The target is a bacterial DUF4440 domain-containing protein.

Target sequence: MNDLDLIERDRLRALVEADVDRAARLHADDFQLITPSGRVFSKEGYLEAVRSGDIDYALWDPGEIVVRSYGDVAVIRYPSEIAFTVGGTRTPRGRYWHTDLYERHDGRWQVVWSQATGIER

Starting minibinder sequence: MEVEFSPGMTELEIIEKALEAAEEAEDPDDIFFIYKKAARAAGNKEVSAHLGTNDPEALIKALRIFKEELQ

Folding the sequences together gives this model.
């Protein structure tokens, strides 16, 4: 199993558990998330939203994670099922493609860019 | 389907309330949210270990087992 496969699964578990200290170690300081609606979150904004419950993941179930590695840079891609709320509003359980850029610094991999695209039903 | 837990509830009370709500849920997807809310309220590592399970029936079964263990 690729290291990034395990690291991404750990990152998702931290987000579902709202374990923001663990999540903070897995996100680069200059991290950005682009949501399916085109919103952009910084690391600080994203993890505060997770901590407060403004973004509340109840399920994030990844499929097969494909990894392309280029030294200390890697890109992963995988589909997932996610059940979550935003601002207390239930988002119907949906499927998403994820493309995440990772960088390794001092032996540690952290996600730098994450982008999700909704899979239409 | 909202479920709420008070700070003074025992772990057994939390698990019982979560189980009742989960068994009454019309949308099985509500069970993921019910379970997470219960796991956070209970503060129990064994309960939290089931977070992320993509199987609502398995989560209900887990709640039944925990209820039995806490009695």
């Amino acid at each position: 199993m690729n290291d990034l496969d395990l690291i991404e699964r750990d990152r998702l578990r931290a987000l579902v558990e709202a374990d923001v200290d663990r999540a903070a170690r897995l996100h680069a300081d200059d991290f950005q998330l682009i949501t399916p609606s085109g919103r952009v979150f910084s690391k600080e904004g994203y993890l505060e939203a997770v901590r407060s419950g403004d973004i509340d993941y109840a399920l994030w179930d990844p499929g097969e994670i494909v990894v392309r590695s280029y030294g200390d840079v890697a890109v992963i891609r995988y589909p997932s099922e996610i059940a979550f709320t935003v601002g207390g509003t239930r988002t119907p359980r949906g499927r998403y493609w994820h493309t995440d850029l990772y960088e390794r610094h001092d032996g540690r991999w952290q996600v730098v860019w994450s982008q999700a695209t909704g899979i239409e039903r | 389907m909202e479920v709420e837990f008070s700070p003074g509830m025992t772990e057994l009370e939390i698990i019982e309330k979560a189980l009742e709500a989960a068994e009454e849920a019309e949308d099985p997807d509500d069970i993921f949210f019910i379970y997470k809310k219960a796991a956070r309220a209970a503060g129990n590592k064994e309960v939290s270990a089931h977070l992320g399970t993509n199987d609502p029936e398995a989560l209900i079964k887990a709640l039944r087992i925990f209820k039995e263990e806490l009695q």

Every structure and effect on binding described here came from computation, not from an experiment.

## Candidate 1: F32Y+N54Q

The F32Y+N54Q variant was predicted to bind much more weakly than its parent, the starting design. Binder Phe32 had rested against target Ala58 and Leu59, while binder Asn54 hydrogen-bonded to target Asp61, Glu81 and Arg93. The variant could not be placed reliably, so perhaps the added hydroxyl or the longer amide spoiled a close fit.

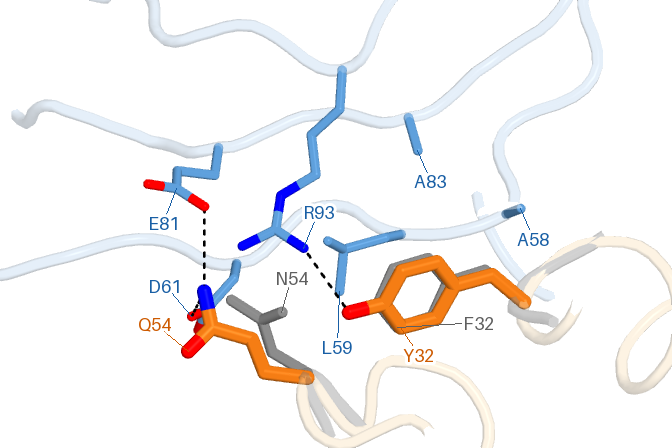
F32Y+N54Q, with old side chains in gray, new ones in orange, and target residues including Leu59 and Asp61 in blue. In every panel, a dashed line is a polar contact in that particular model; the text follows the consensus of the predictions, so the two can differ.

## Candidate 2: D27E+F33L

D27E+F33L sharply weakened predicted affinity. Binder Asp27 had formed a salt bridge with target Arg90, and binder Phe33 had lain across target Ala58, Ala83, Phe84, Thr85 and Arg90. No dependable complex emerged; leucine may be too small to cover that patch.

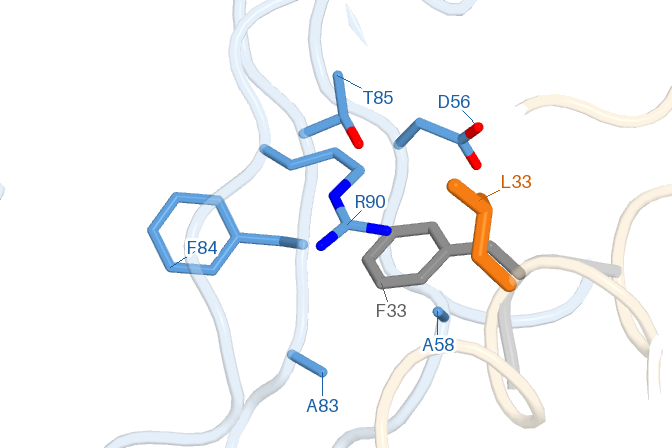
F33L beside target Ala58, Ala83, Phe84 and Arg90.

## Candidate 3: F32Y+G52L

With F32Y+G52L, modelled affinity was lower than the parent's. Binder Tyr32 kept the contacts with target Ala58 and Leu59. Binder Gly52, in a loop, had only grazed the surface, whereas leucine reached target Arg9, Leu12, Arg13, Trp60 and Pro62. The extra contact brought no net benefit, possibly because the loop needed glycine's flexibility or the tyrosine hydroxyl carried a cost.

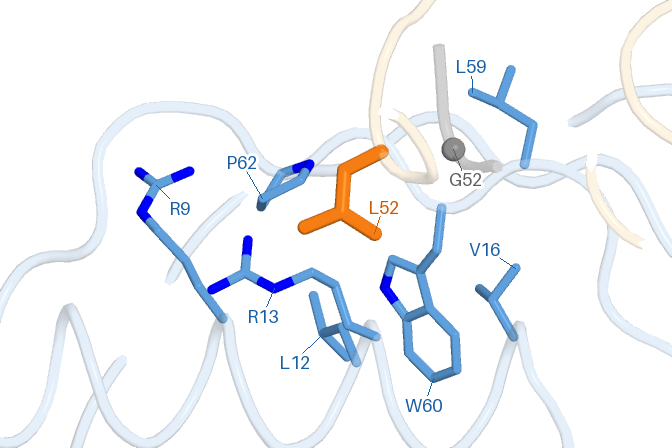
G52L near target Arg9, Leu12, Arg13, Trp60 and Pro62.

## Candidate 4: F32L+F33L

After F32L+F33L, the binder was expected to hold on far more loosely than the parent. Both rings projected from the binder's second helix onto target strand residues around Ala58. Without them its position became uncertain, suggesting that hydrophobicity alone could not replace their size and flat shape.

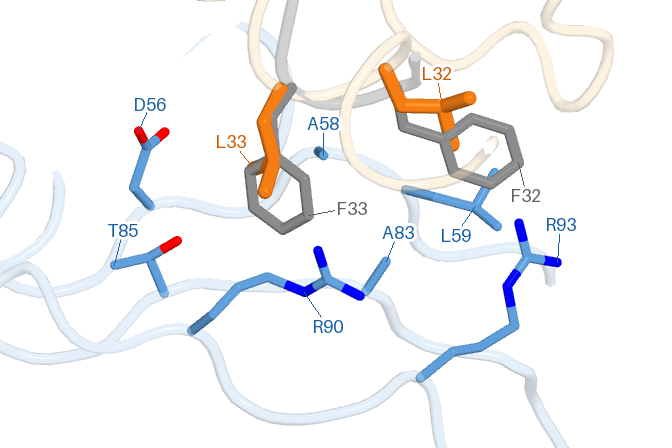
F32L+F33L facing target Ala58, Leu59 and Ala83.

## Candidate 5: D29S+F33L

The computed affinity of D29S+F33L trailed the parent's by a wide margin. Serine removed the charge with which binder Asp29 had paired with target Arg93, and the Phe33 ring was gone again. With no trustworthy bound structure, the two effects could not be separated.

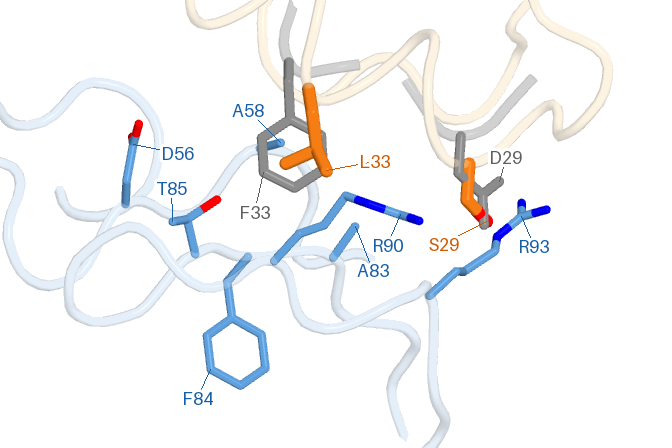
D29S+F33L with target Ala83, Phe84, Arg90 and Arg93.

## Candidate 6: D27Y+R40K

Set against the parent, D27Y+R40K was predicted to bind more weakly. The salt bridge from binder Asp27 to target Arg90 disappeared, as did the hydrogen bond from binder Arg40 to the backbone of target Glu17. Neither replacement found a lasting partner, plausibly because tyrosine lacks the charge and lysine has less reach.

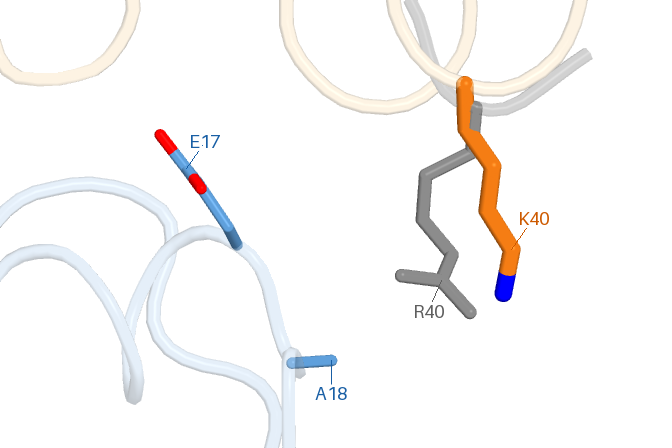
R40K near target Glu17 and Ala18.

## Candidate 7: D29S+K36E

D29S+K36E greatly reduced modelled affinity. Binder Lys36 had hydrogen-bonded to the backbone of target Val16 and Tyr57 and formed a salt bridge with target Asp56. Glutamate cannot donate those bonds and would probably repel the aspartate. The variant also lacked the acid facing target Arg93, and it found no convincing placement.

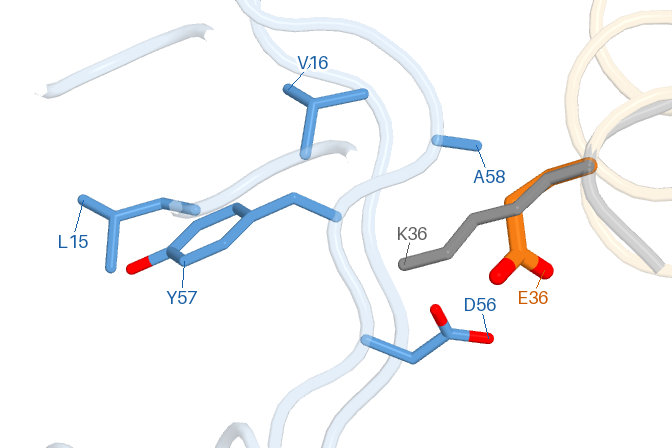
K36E laid onto the parent's pose, beside target Val16, Asp56 and Tyr57.

## Candidate 8: E16K+S48I

With E16K+S48I, predicted affinity was higher than the parent's. Binder Ser48, in the third helix, had made no consistent contact, but isoleucine leaned against target Glu17, perhaps using the nonpolar stem of that side chain. Binder position 16 stayed out of contact, although its charge reversal could have acted at a distance. This candidate became the parent.

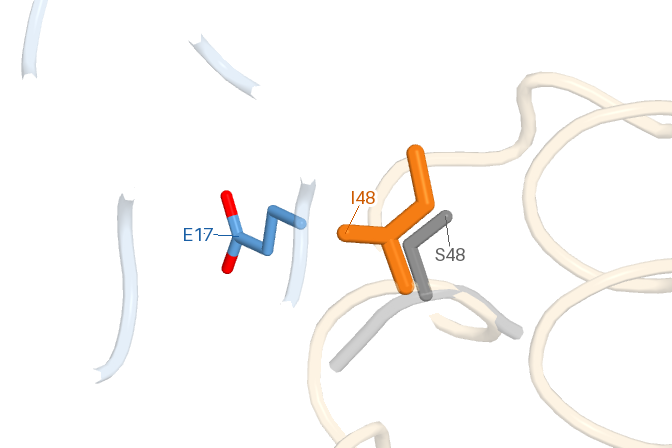
S48I next to target Glu17.

## Candidate 9: D29N+D30E

After D29N+D30E, the binder's computed grip was looser than the new parent's. Binder Asn29 offered target Arg93 a hydrogen bond in place of a salt bridge, while binder Glu30 kept the pairing with target Arg90. Contacts shifted elsewhere too: binder Arg40 gained target Asp56, but binder Phe32 lost target Ala58 and binder Asp27 lost target Arg90. Either the missing charge or the rearrangement could have been responsible.

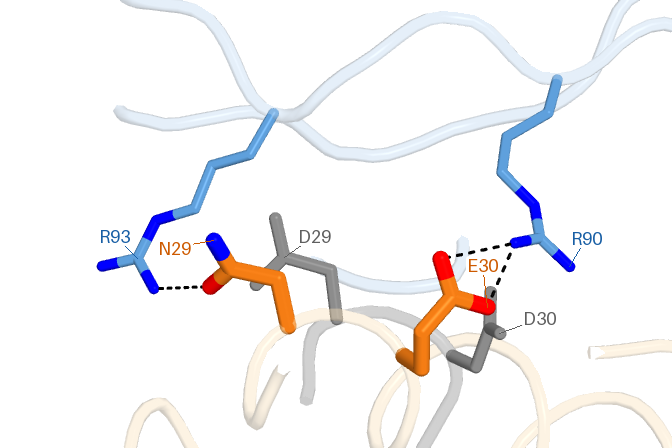
D29N+D30E opposite target Arg90 and Arg93.

## Candidate 10: D27E+F32K

The affinity predicted for D27E+F32K fell far short of the parent's. Binder position 27 stayed acidic, but lysine replaced a ring that had nestled against target Ala58, Leu59 and Arg93. No reliable complex resulted. A positive charge probably suited neither the nonpolar patch nor the nearby arginine.

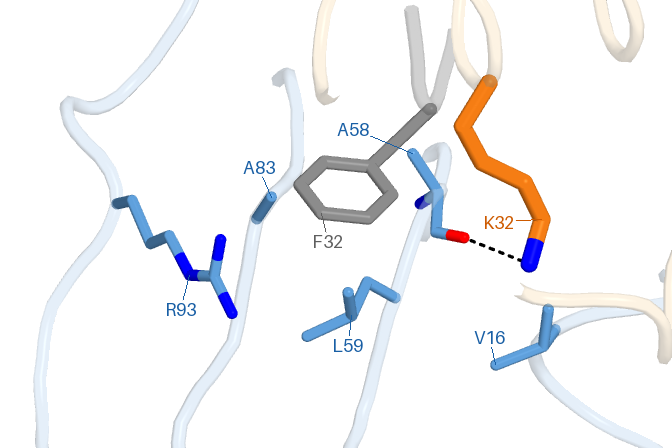
F32K near target Ala58, Leu59 and Arg93.

## Candidate 11: F33L+N54I

Compared with the parent, F33L+N54I was expected to bind much more weakly. Besides losing the Phe33 ring, the binder gave up the amide that had bonded to target Asp61, Glu81 and Arg93. Isoleucine's side chain cannot make such bonds, which may help explain why the binding mode was unresolved.

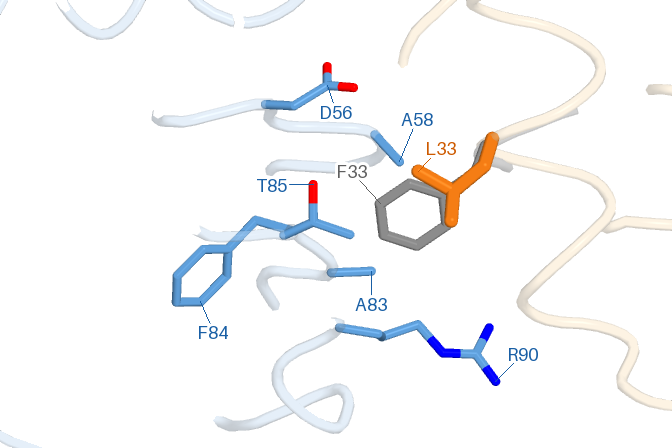
F33L among target Ala58, Ala83, Phe84 and Thr85.

## Candidate 12: D29E+T53V

D29E+T53V cut computed affinity steeply. Binder Glu29 touched target Ala83 and Arg93, but its salt bridge moved from Arg93 to target Arg90, which lost binder Asp27. Binder Val53 only brushed target Leu59, as threonine had, and binder Leu51 left target Val16. The longer acid may have upset the charge pairing, though the contacts hardly explain so large a drop.

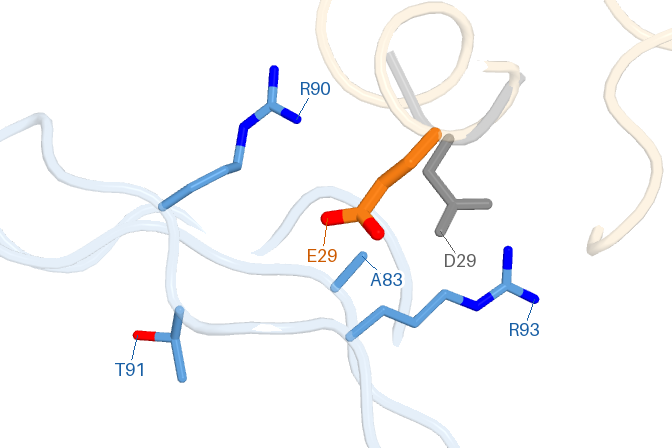
D29E with target Ala83, Arg90 and Arg93.

## Candidate 13: F32Y+N54H

With F32Y+N54H, modelled affinity was far below the parent's, and the binder had no well-defined position. Histidine may have been too bulky to reproduce binder Asn54's hydrogen bonds around target Asp61. Binder Tyr32 had kept its contacts in candidate 3, which cast suspicion on position 54 without isolating it.

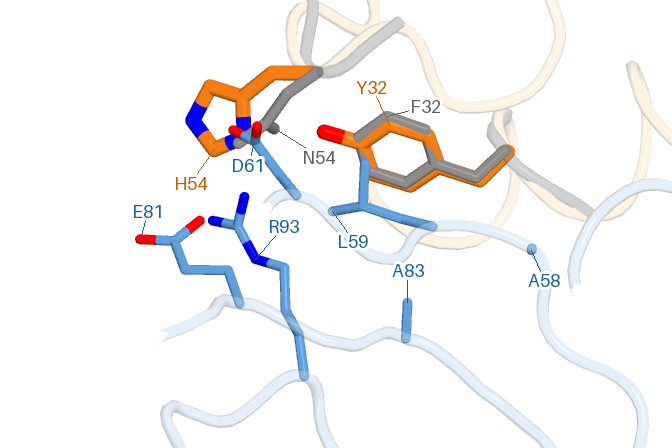
F32Y+N54H near target Leu59, Asp61, Glu81 and Arg93.

## Candidate 14: L51A+T53I

After L51A+T53I, the binder was predicted to hold the target more tightly than the parent did. Binder Leu51 had rested on target Val16 and Glu17; alanine instead hydrogen-bonded through its backbone to target Arg13. Binder Ile53 still only skimmed target Leu59.

The smaller residue at position 51 may have let the binder resettle. Its Lys36 gained contact with target Ala58, and its Arg40 engaged target Asp56 and the backbone of target Arg51. In exchange, binder Asp27, Phe33 and Asn54 let go of target Arg90, Thr85 and Glu81, respectively. Both changes were carried forward in the new parent.

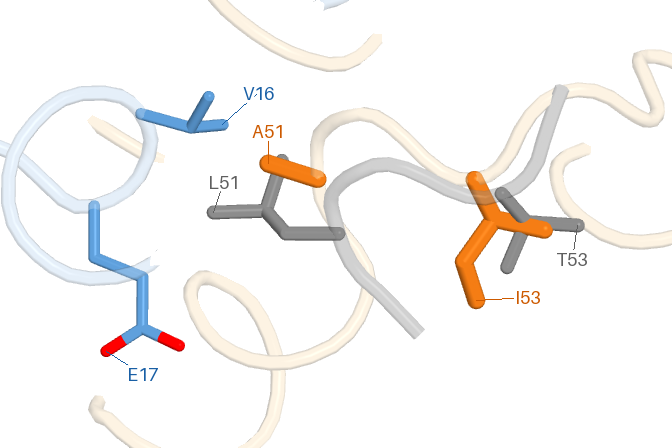
L51A+T53I with target Val16 and Glu17.

## Candidate 15: F32K+I48Y

The expected affinity of F32K+I48Y lagged far behind the parent's. Lysine again replaced the ring covering target Ala58 and Leu59, while tyrosine added bulk where binder Ile48 had met target Glu17. No credible placement emerged, consistent with the earlier F32K variant, though tyrosine may have contributed.

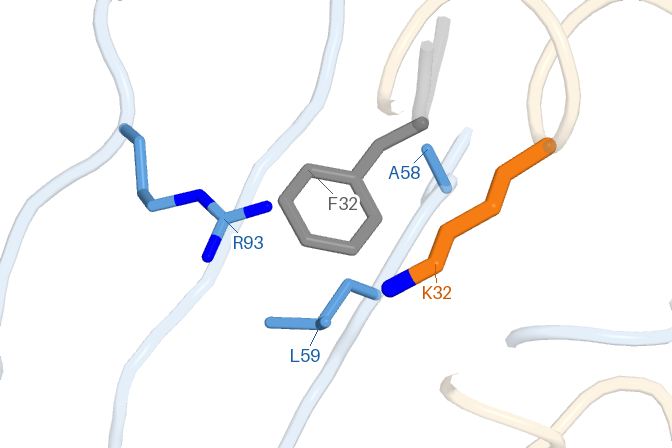
F32K beside target Ala58, Leu59 and Arg93.

## Candidate 16: F33H+R40K

Next to the parent, F33H+R40K was a much weaker binder in the prediction. Binder His33 touched the same target residues as phenylalanine, but with a smaller, more polar ring. Binder Lys40 lost arginine's bonds to target Arg51 and Asp56 and merely grazed target Ser52 and Gly53. Poorer nonpolar contact and the missing bonds could both have mattered.

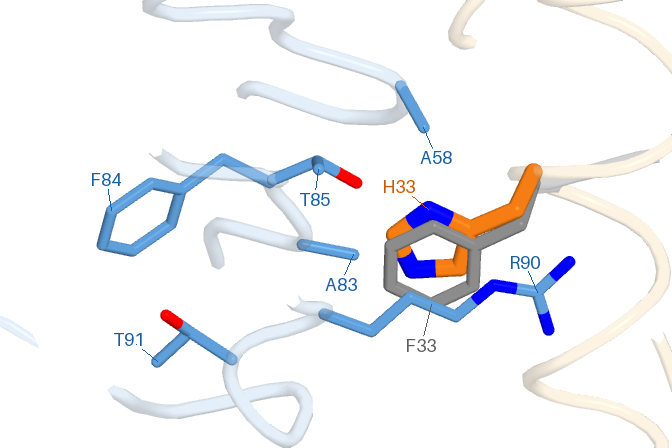
F33H facing target Ala58, Ala83, Phe84 and Arg90.

## Candidate 17: F33W+R40H

F33W+R40H strongly lowered predicted affinity. Binder Trp33 kept phenylalanine's contacts and added target Thr85, but binder His40 made only glancing contact around target Glu17. Binder Gly52 also lost a backbone hydrogen bond with target Ala58. Losing arginine's salt bridge to target Asp56 was a plausible cause, as was displacement by the larger ring.

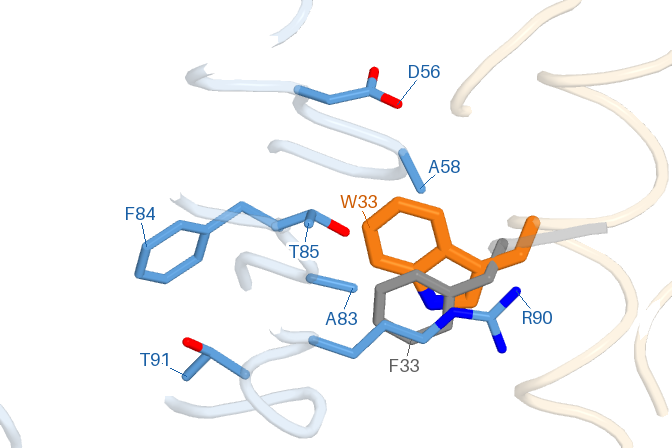
F33W against target Ala58, Ala83, Phe84, Thr85 and Arg90.

## The resulting design

Candidate 14 was the best overall. It carried E16K+S48I+L51A+T53I and was predicted to bind far better than the starting design, with a confidently modelled interface.

Final sequence: MEVEFSPGMTELEIIKKALEAAEEAEDPDDIFFIYKKAARAAGNKEVIAHAGINDPEALIKALRIFKEELQ

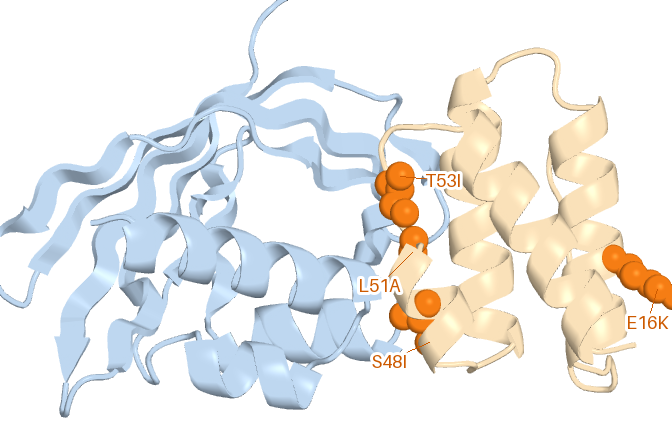
The final complex, with the target in pale blue, the binder in pale orange and the side chains changed from the start as orange spheres.

## What this target wants

The predictions favored phenylalanines at binder positions 32 and 33, covering the target's strand surface around Ala58, Leu59, Ala83 and Phe84. Matching charges flanked them. Binder Asp29 paired with target Arg93, and binder Asp30 and Glu2 with target Arg90 in the final complex. Binder Lys36 and Arg40 paired with target Asp56 while also bonding to the target backbone.

Further along the binder, the favored combination was Ile48 against target Glu17, small Ala49 and Ala51 with their backbones bonded to target Arg13, Gly52 bonded backbone to backbone with target Ala58, and Asn54 hydrogen-bonded to target Asp61.

Changes always came in pairs, so individual roles remain inferences. Still, the predictions argued against replacing either phenylalanine, removing or reversing the interface charges, or enlarging binder positions 52 and 54. Even mild swaps such as D29E, R40K and N54Q appeared only in candidates with weaker predicted binding, suggesting that this surface is sensitive to side-chain reach as well as chemistry.